# Tuning a nanobody against a bacterial cysteine-rich CPCC protein

The starting design was a 126-residue nanobody modelled on a cysteine-rich CPCC protein from bacteria. All structures and binding outcomes here came from computation, not experiment.

Target sequence: MIKDRIACPCCGFLTLESYGHFDLCEVCFWEDDLLQRVQPDYGGGANVPCLNEARENFRAFGACEREALECVRPPIPEEKGFA

Starting nanobody: QVQLVESGGGSVQAGGSLRLSCAASGNTSDINIMGWFRQAPGKEREGVAALLVRSGRTYYADSVKGRFTVSLDNAKNTVYLQMNSLKPEDTALYYCAARVRGGGSRGGIFSGFHYWGQGTQVTVSA

Numbering runs sequentially along each chain, without an antibody scheme.

In CDR2, Leu52 rested against target Glu26 and Phe29, and Ser55 hydrogen-bonded to that glutamate. Binder Arg54, Arg57 and Tyr59 hydrogen-bonded to the target backbone at Thr15, Cys71/Val72 and Cys71, respectively, although both arginines lay near positive target residues. In CDR3, Arg99 and Arg101 formed salt bridges with target Glu31 and Asp23, while Ile109 leaned on target Cys71.

## G103P and S105G

The predicted effect of G103P with S105G was to leave binding about as it was. Binder Pro103 settled against target Phe22, and Gly105 made a backbone hydrogen bond with target Gly45. However, binder Arg54 took over the Asp23 salt bridge from Arg101 and lost its Thr15 bond, so gains and losses may have cancelled. The starting design remained the current lead.

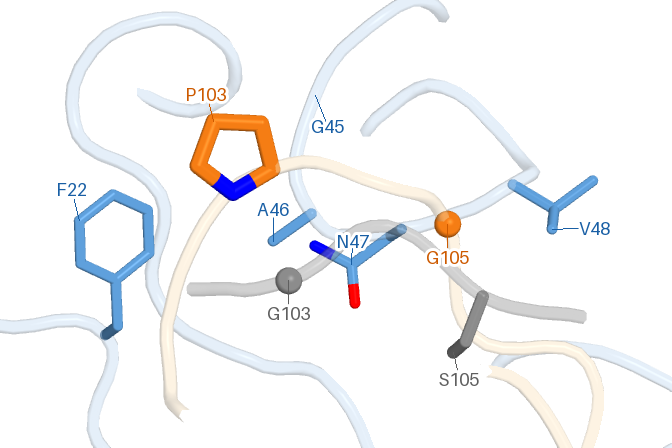
S105G and G103P near target Phe22, Gly45 and Val48, with old side chains gray, new ones orange and target residues blue. Only one of the repeated predictions is pictured each time, with dashes for its possible hydrogen bonds; some don't hold up in repeat predictions, and the text doesn't count them.

## R99L, S105D and G108D

With R99L, S105D and G108D, engagement was expected to be impaired. Leucine could not keep binder Arg99's salt bridge to target Glu31, and the nanobody shifted pose, its new aspartates only grazing the target. Extra negative charge plausibly suited this acidic surface poorly. The candidate was dropped.

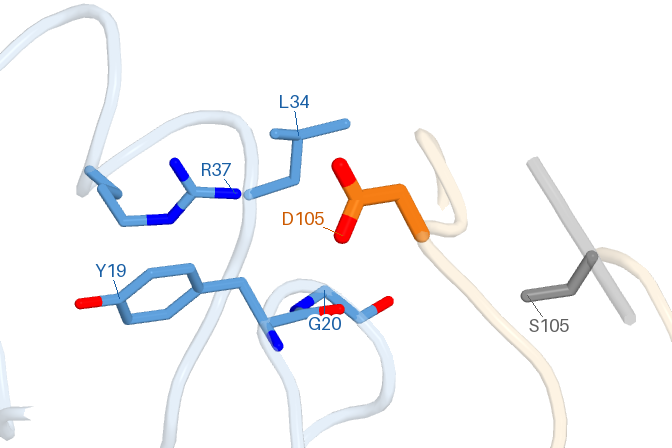
S105D near target Tyr19, Gly20 and Leu34, with the old binder laid onto the new pose.

## R54W, Y59F and G102W

The candidate carrying R54W, Y59F and G102W was a far weaker predicted binder. Its tryptophans lay against target Arg5 and Phe22, but backbone hydrogen bonds to target Thr15, Cys71 and Val72 disappeared. The Cys71 bond had used binder Tyr59's hydroxyl, which phenylalanine lacks. Added bulk apparently did not compensate, and the lead stood.

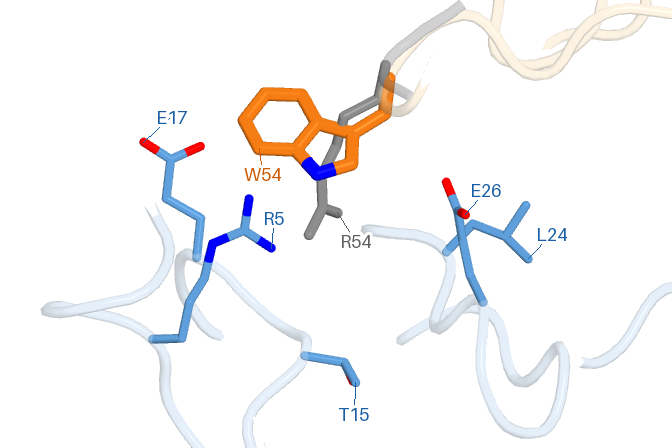
R54W beside target Arg5, Thr15 and Glu17.

## S105T and G107S

The verdict on S105T with G107S was improved predicted binding. Both CDR3 positions had previously only brushed the target. Thr105 now hydrogen-bonded to target Gly45's backbone and nestled against Val48, a dual role suited to its hydroxyl and methyl groups. Ser107 bonded to target Glu65, and neighbouring Arg106 gained a bond to target Phe29's backbone. This candidate became the current lead.

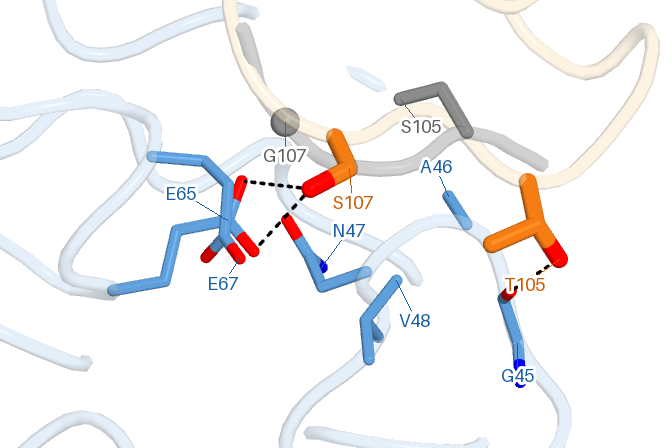
S105T and G107S among target Gly45, Val48 and Glu65.

## R57V and R106S

What R57V and R106S did to modelled binding was weaken it sharply. Binder Arg57 had held the target backbone at Cys71 and Val72, while Arg106 had linked target Phe29, Glu31 and Ala46. With both long side chains shortened, no reliable placement emerged, so the new contacts could not be read. Neither replacement was kept.

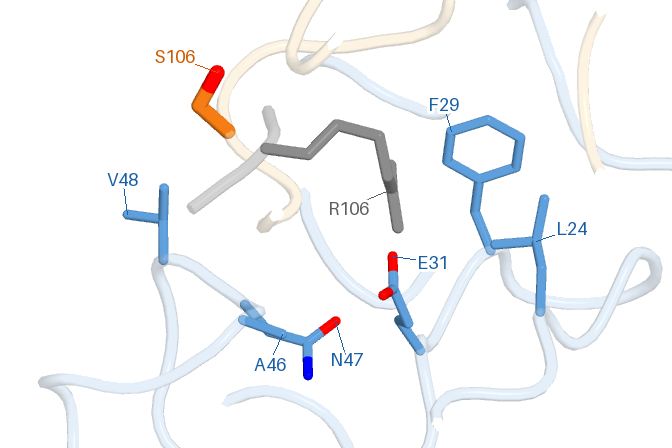
R106S with target Phe29, Glu31 and Ala46.

## L52V and G108L

Taking on L52V and G108L was predicted to impair engagement severely. Binder Leu52 had covered target Leu24 and Glu26, and Gly108's backbone had bonded to target Glu65. Valine may have fallen short or leucine crowded the loop, but the candidate's placement was too uncertain to tell. The lead was unchanged.

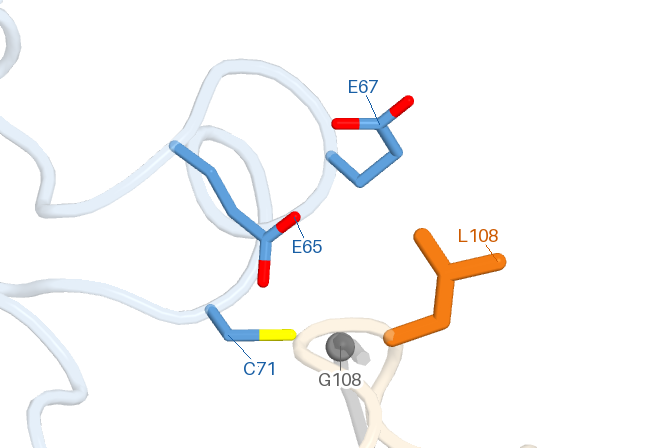
G108L near target Glu65, Glu67 and Cys71.

## R106I and S107G

With R106I and S107G, the lead became a weaker binder in the model. Isoleucine merely skimmed the surface, losing arginine's bonds to target Phe29, Glu31 and Ala46. Glycine gave up serine's bond to target Glu65, and binder Thr105 also let go of Gly45. The loop seemed to depend on this polar network, and the pair was discarded.

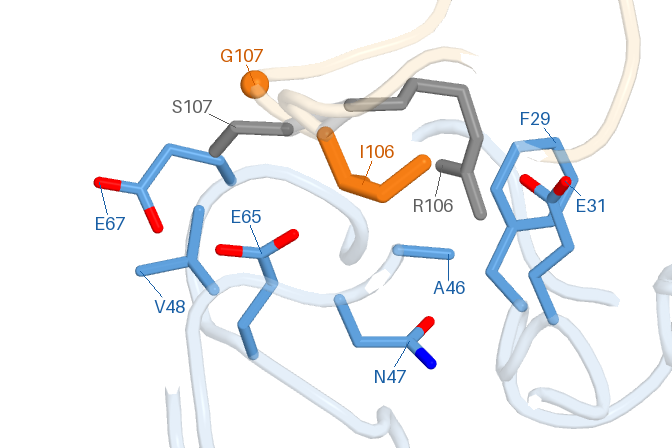
R106I and S107G near target Phe29, Glu31 and Glu65.

## G104S and I109P

For G104S with I109P, the result was much poorer predicted binding. The contacts did not explain it: Ser104 still grazed target Ala46, and Pro109 met target Phe29 and Cys71 as isoleucine had. Proline's restricted backbone might have strained the loop at 109. The current lead stayed.

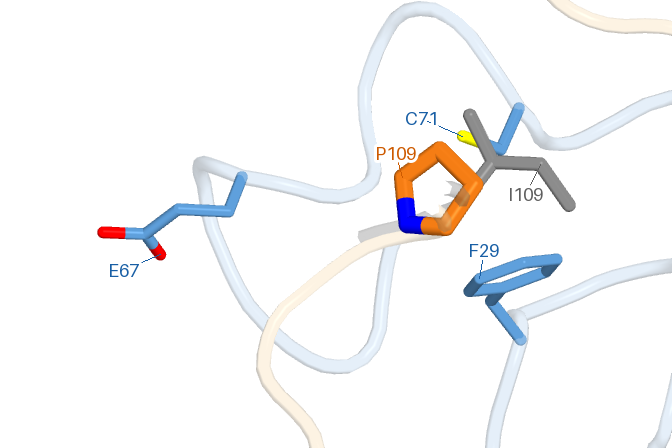
I109P beside target Phe29 and Cys71.

## Y59G and R99G

The computed effect of Y59G and R99G was to weaken binding greatly. Binder Tyr59 had lain against target Phe29 and Cys71 and bonded to the latter's backbone, while Arg99 had paired with Glu31. Neither glycine kept a stable contact, and new bonds elsewhere apparently could not cover the loss. The candidate was set aside.

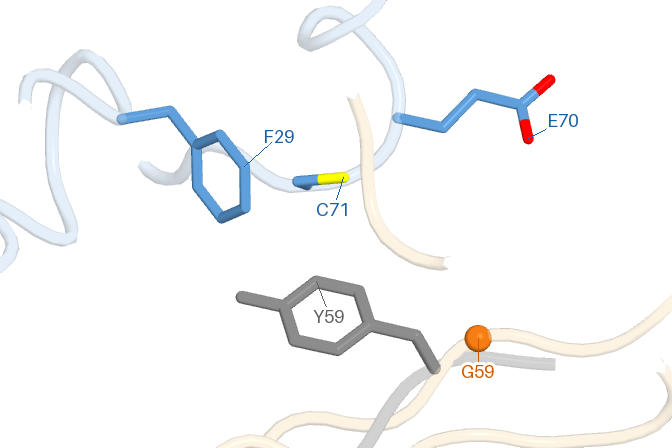
Y59G near target Phe29, Glu70 and Cys71.

## R99K and S107N

With R99K and S107N, the nanobody was expected to engage less well. Asn107 made broader contact than serine, bonding to target Phe29, Asn47 and Glu65, but binder Thr105 lost Gly45 and Val48. Lys99 failed to keep the Glu31 salt bridge, suggesting that arginine's reach and forked tip mattered beyond its charge. The lead was retained.

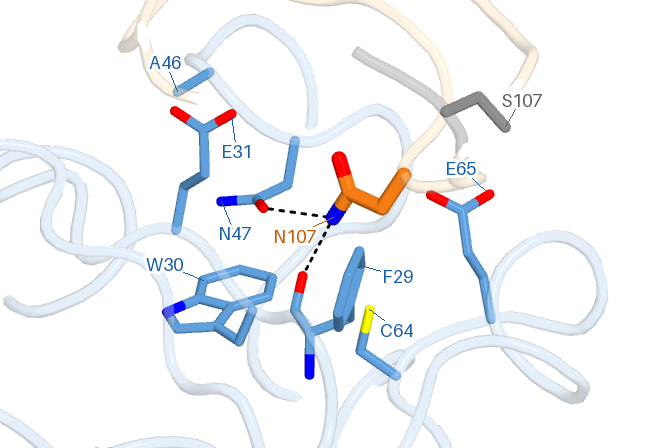
S107N among target Phe29, Asn47, Cys64 and Glu65.

## N32M, R57G and R106L

Combining N32M, R57G and R106L gave a much weaker predicted binder. Met32 in CDR1 reached target Leu24, but Gly57 abandoned the Cys71 and Val72 backbone. Leu106 preserved contact with target Phe29 and the backbone bond to Ala46, yet lost arginine's side-chain bonds. Hydrophobic contact seemed a poor substitute, and none was carried forward.

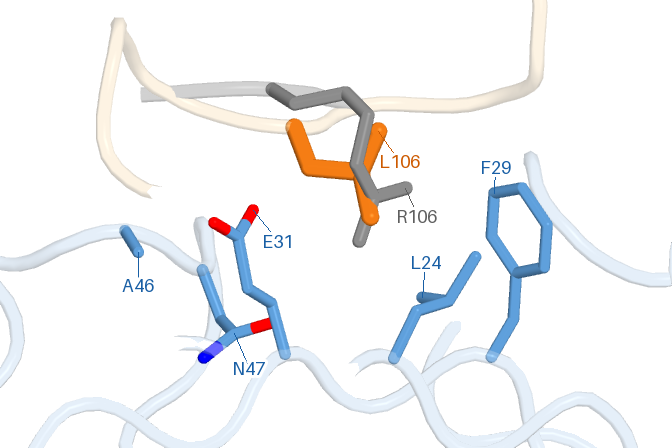
R106L near target Phe29, Glu31 and Ala46.

## N32Q and G104P

The upshot of N32Q with G104P was better computed binding. Glutamine, one carbon longer than asparagine, turned a glancing contact into a hydrogen bond with target Phe22's backbone. Pro104 still only brushed target Ala46 but may have steadied the loop, as binder Arg101 and Thr105 gained bonds to the target backbone at His21 and Gly44. This became the current lead.

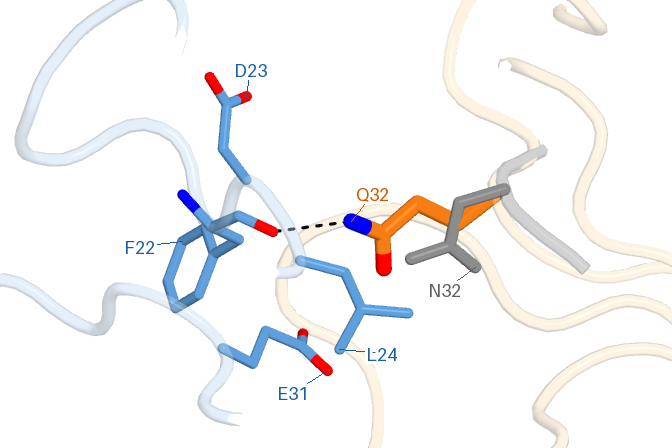
N32Q beside target Phe22, Asp23 and Leu24.

## R101Y and R106N

R101Y and R106N weakened predicted binding. Tyr101 stayed against target Phe22 but lost the His21 hydrogen bond and Asp23 salt bridge. Asn106 still bonded to target Glu31 and Ala46, though without arginine's charge or its hold on Phe29. Neutral side chains probably served this acidic patch less well, and the lead stood.

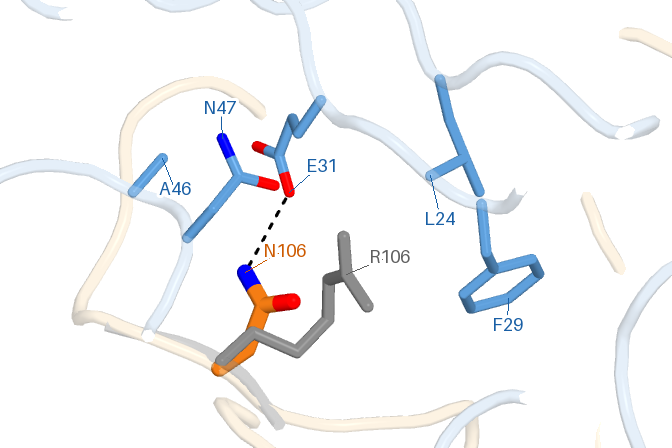
R106N near target Phe29, Glu31 and Ala46.

## V53T, V100G and F110Y

Once the binder took on V53T, V100G and F110Y, its expected engagement was enhanced. None of these positions held a lasting target contact before or after, so the contacts offered no explanation. An indirect effect on loop shape was possible. All three entered the current lead.

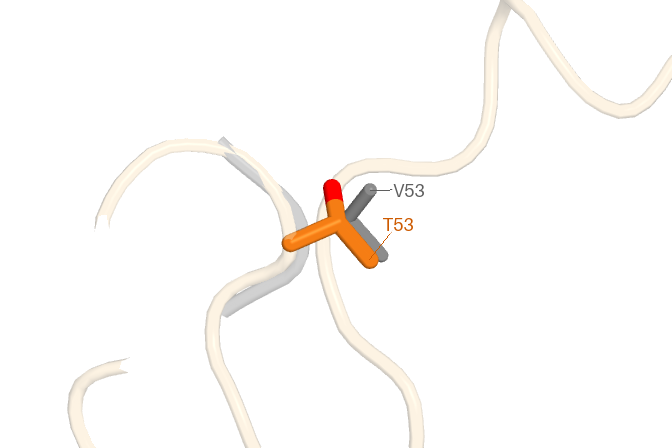
V53T, with no target residue close enough to be drawn.

## Q32Y and G108A

As a variant of the lead, Q32Y with G108A was modelled as a far weaker binder. Tyr32 exchanged glutamine's bond to target Phe22 for contacts with Leu24 and Glu31. Ala108 touched target Glu67 but lost the backbone bond to Glu65, hinting that even a methyl group disturbed this stretch. Both replacements were rejected.

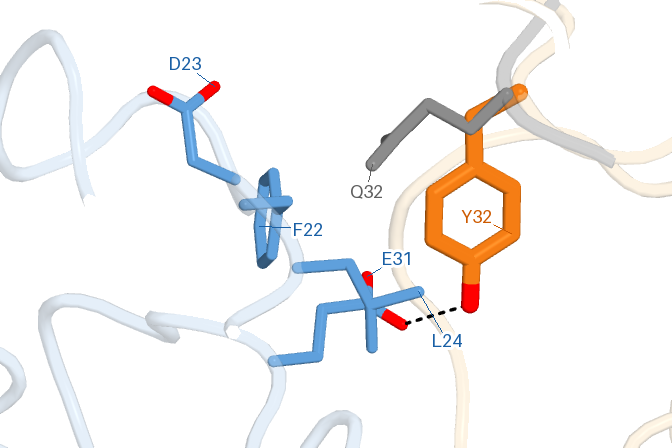
Q32Y among target Phe22, Leu24 and Glu31.

## R99I and R101Y

The outcome of R99I with R101Y was far poorer predicted binding. They removed the binder's charged partners for target Glu31 and Asp23 at these positions, a plausible cause, though the model could not place the candidate dependably. The lead was kept.

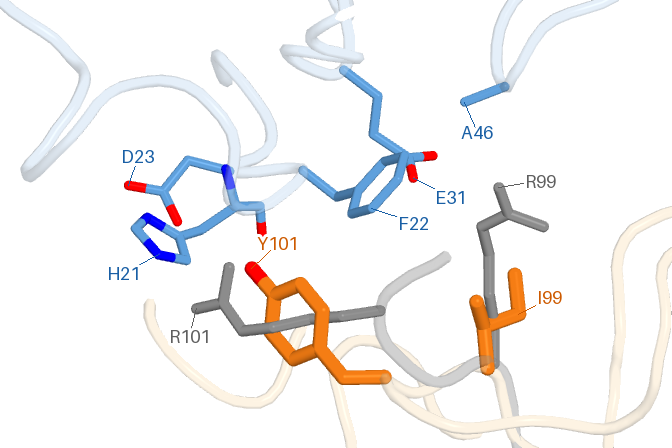
R101Y and R99I near target Phe22, Asp23 and Glu31, with the variant laid onto the earlier design's pose.

## The final design

The best design carried N32Q, V53T, V100G, G104P, S105T, G107S and F110Y. It had a confidently modelled interface and was predicted to bind far better than the start.

Final nanobody: QVQLVESGGGSVQAGGSLRLSCAASGNTSDIQIMGWFRQAPGKEREGVAALLTRSGRTYYADSVKGRFTVSLDNAKNTVYLQMNSLKPEDTALYYCAARGRGGPTRSGIYSGFHYWGQGTQVTVSA

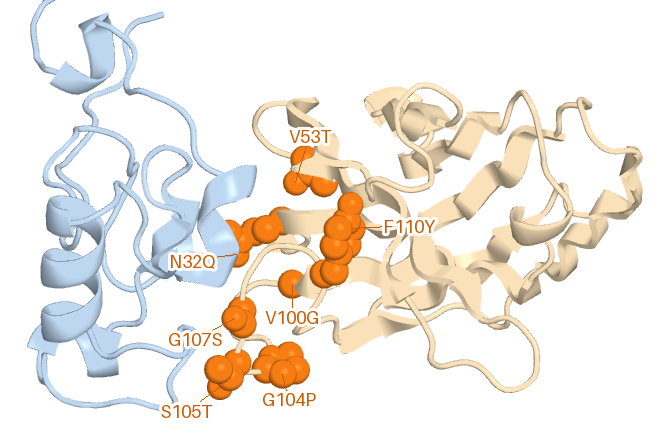
The final complex, with the target pale blue, the binder pale orange and side chains that differ from the start as orange spheres.

## What this target wants

Because replacements came in groups, each position's role is an inference. The predictions favored binder arginines at 99, 101 and 106, facing target Glu31 and Asp23, and at 57, holding the Cys71/Val72 backbone. Around target Leu24, Phe29 and Cys71, they favored the hydrophobic cover of Leu52, Tyr59 and Ile109, with tyrosine also supplying a hydrogen bond.

They also favored modest polar side chains: binder Gln32 for target Phe22's backbone, Ser55 for Glu26, Thr105 for Gly45 and Val48, and Ser107 for Glu65. They argued against replacing those arginines, even with lysine at 99, and against acidic additions at 105 and 108, any side chain tried in place of Gly108, and trading hydrogen bonds for bulk.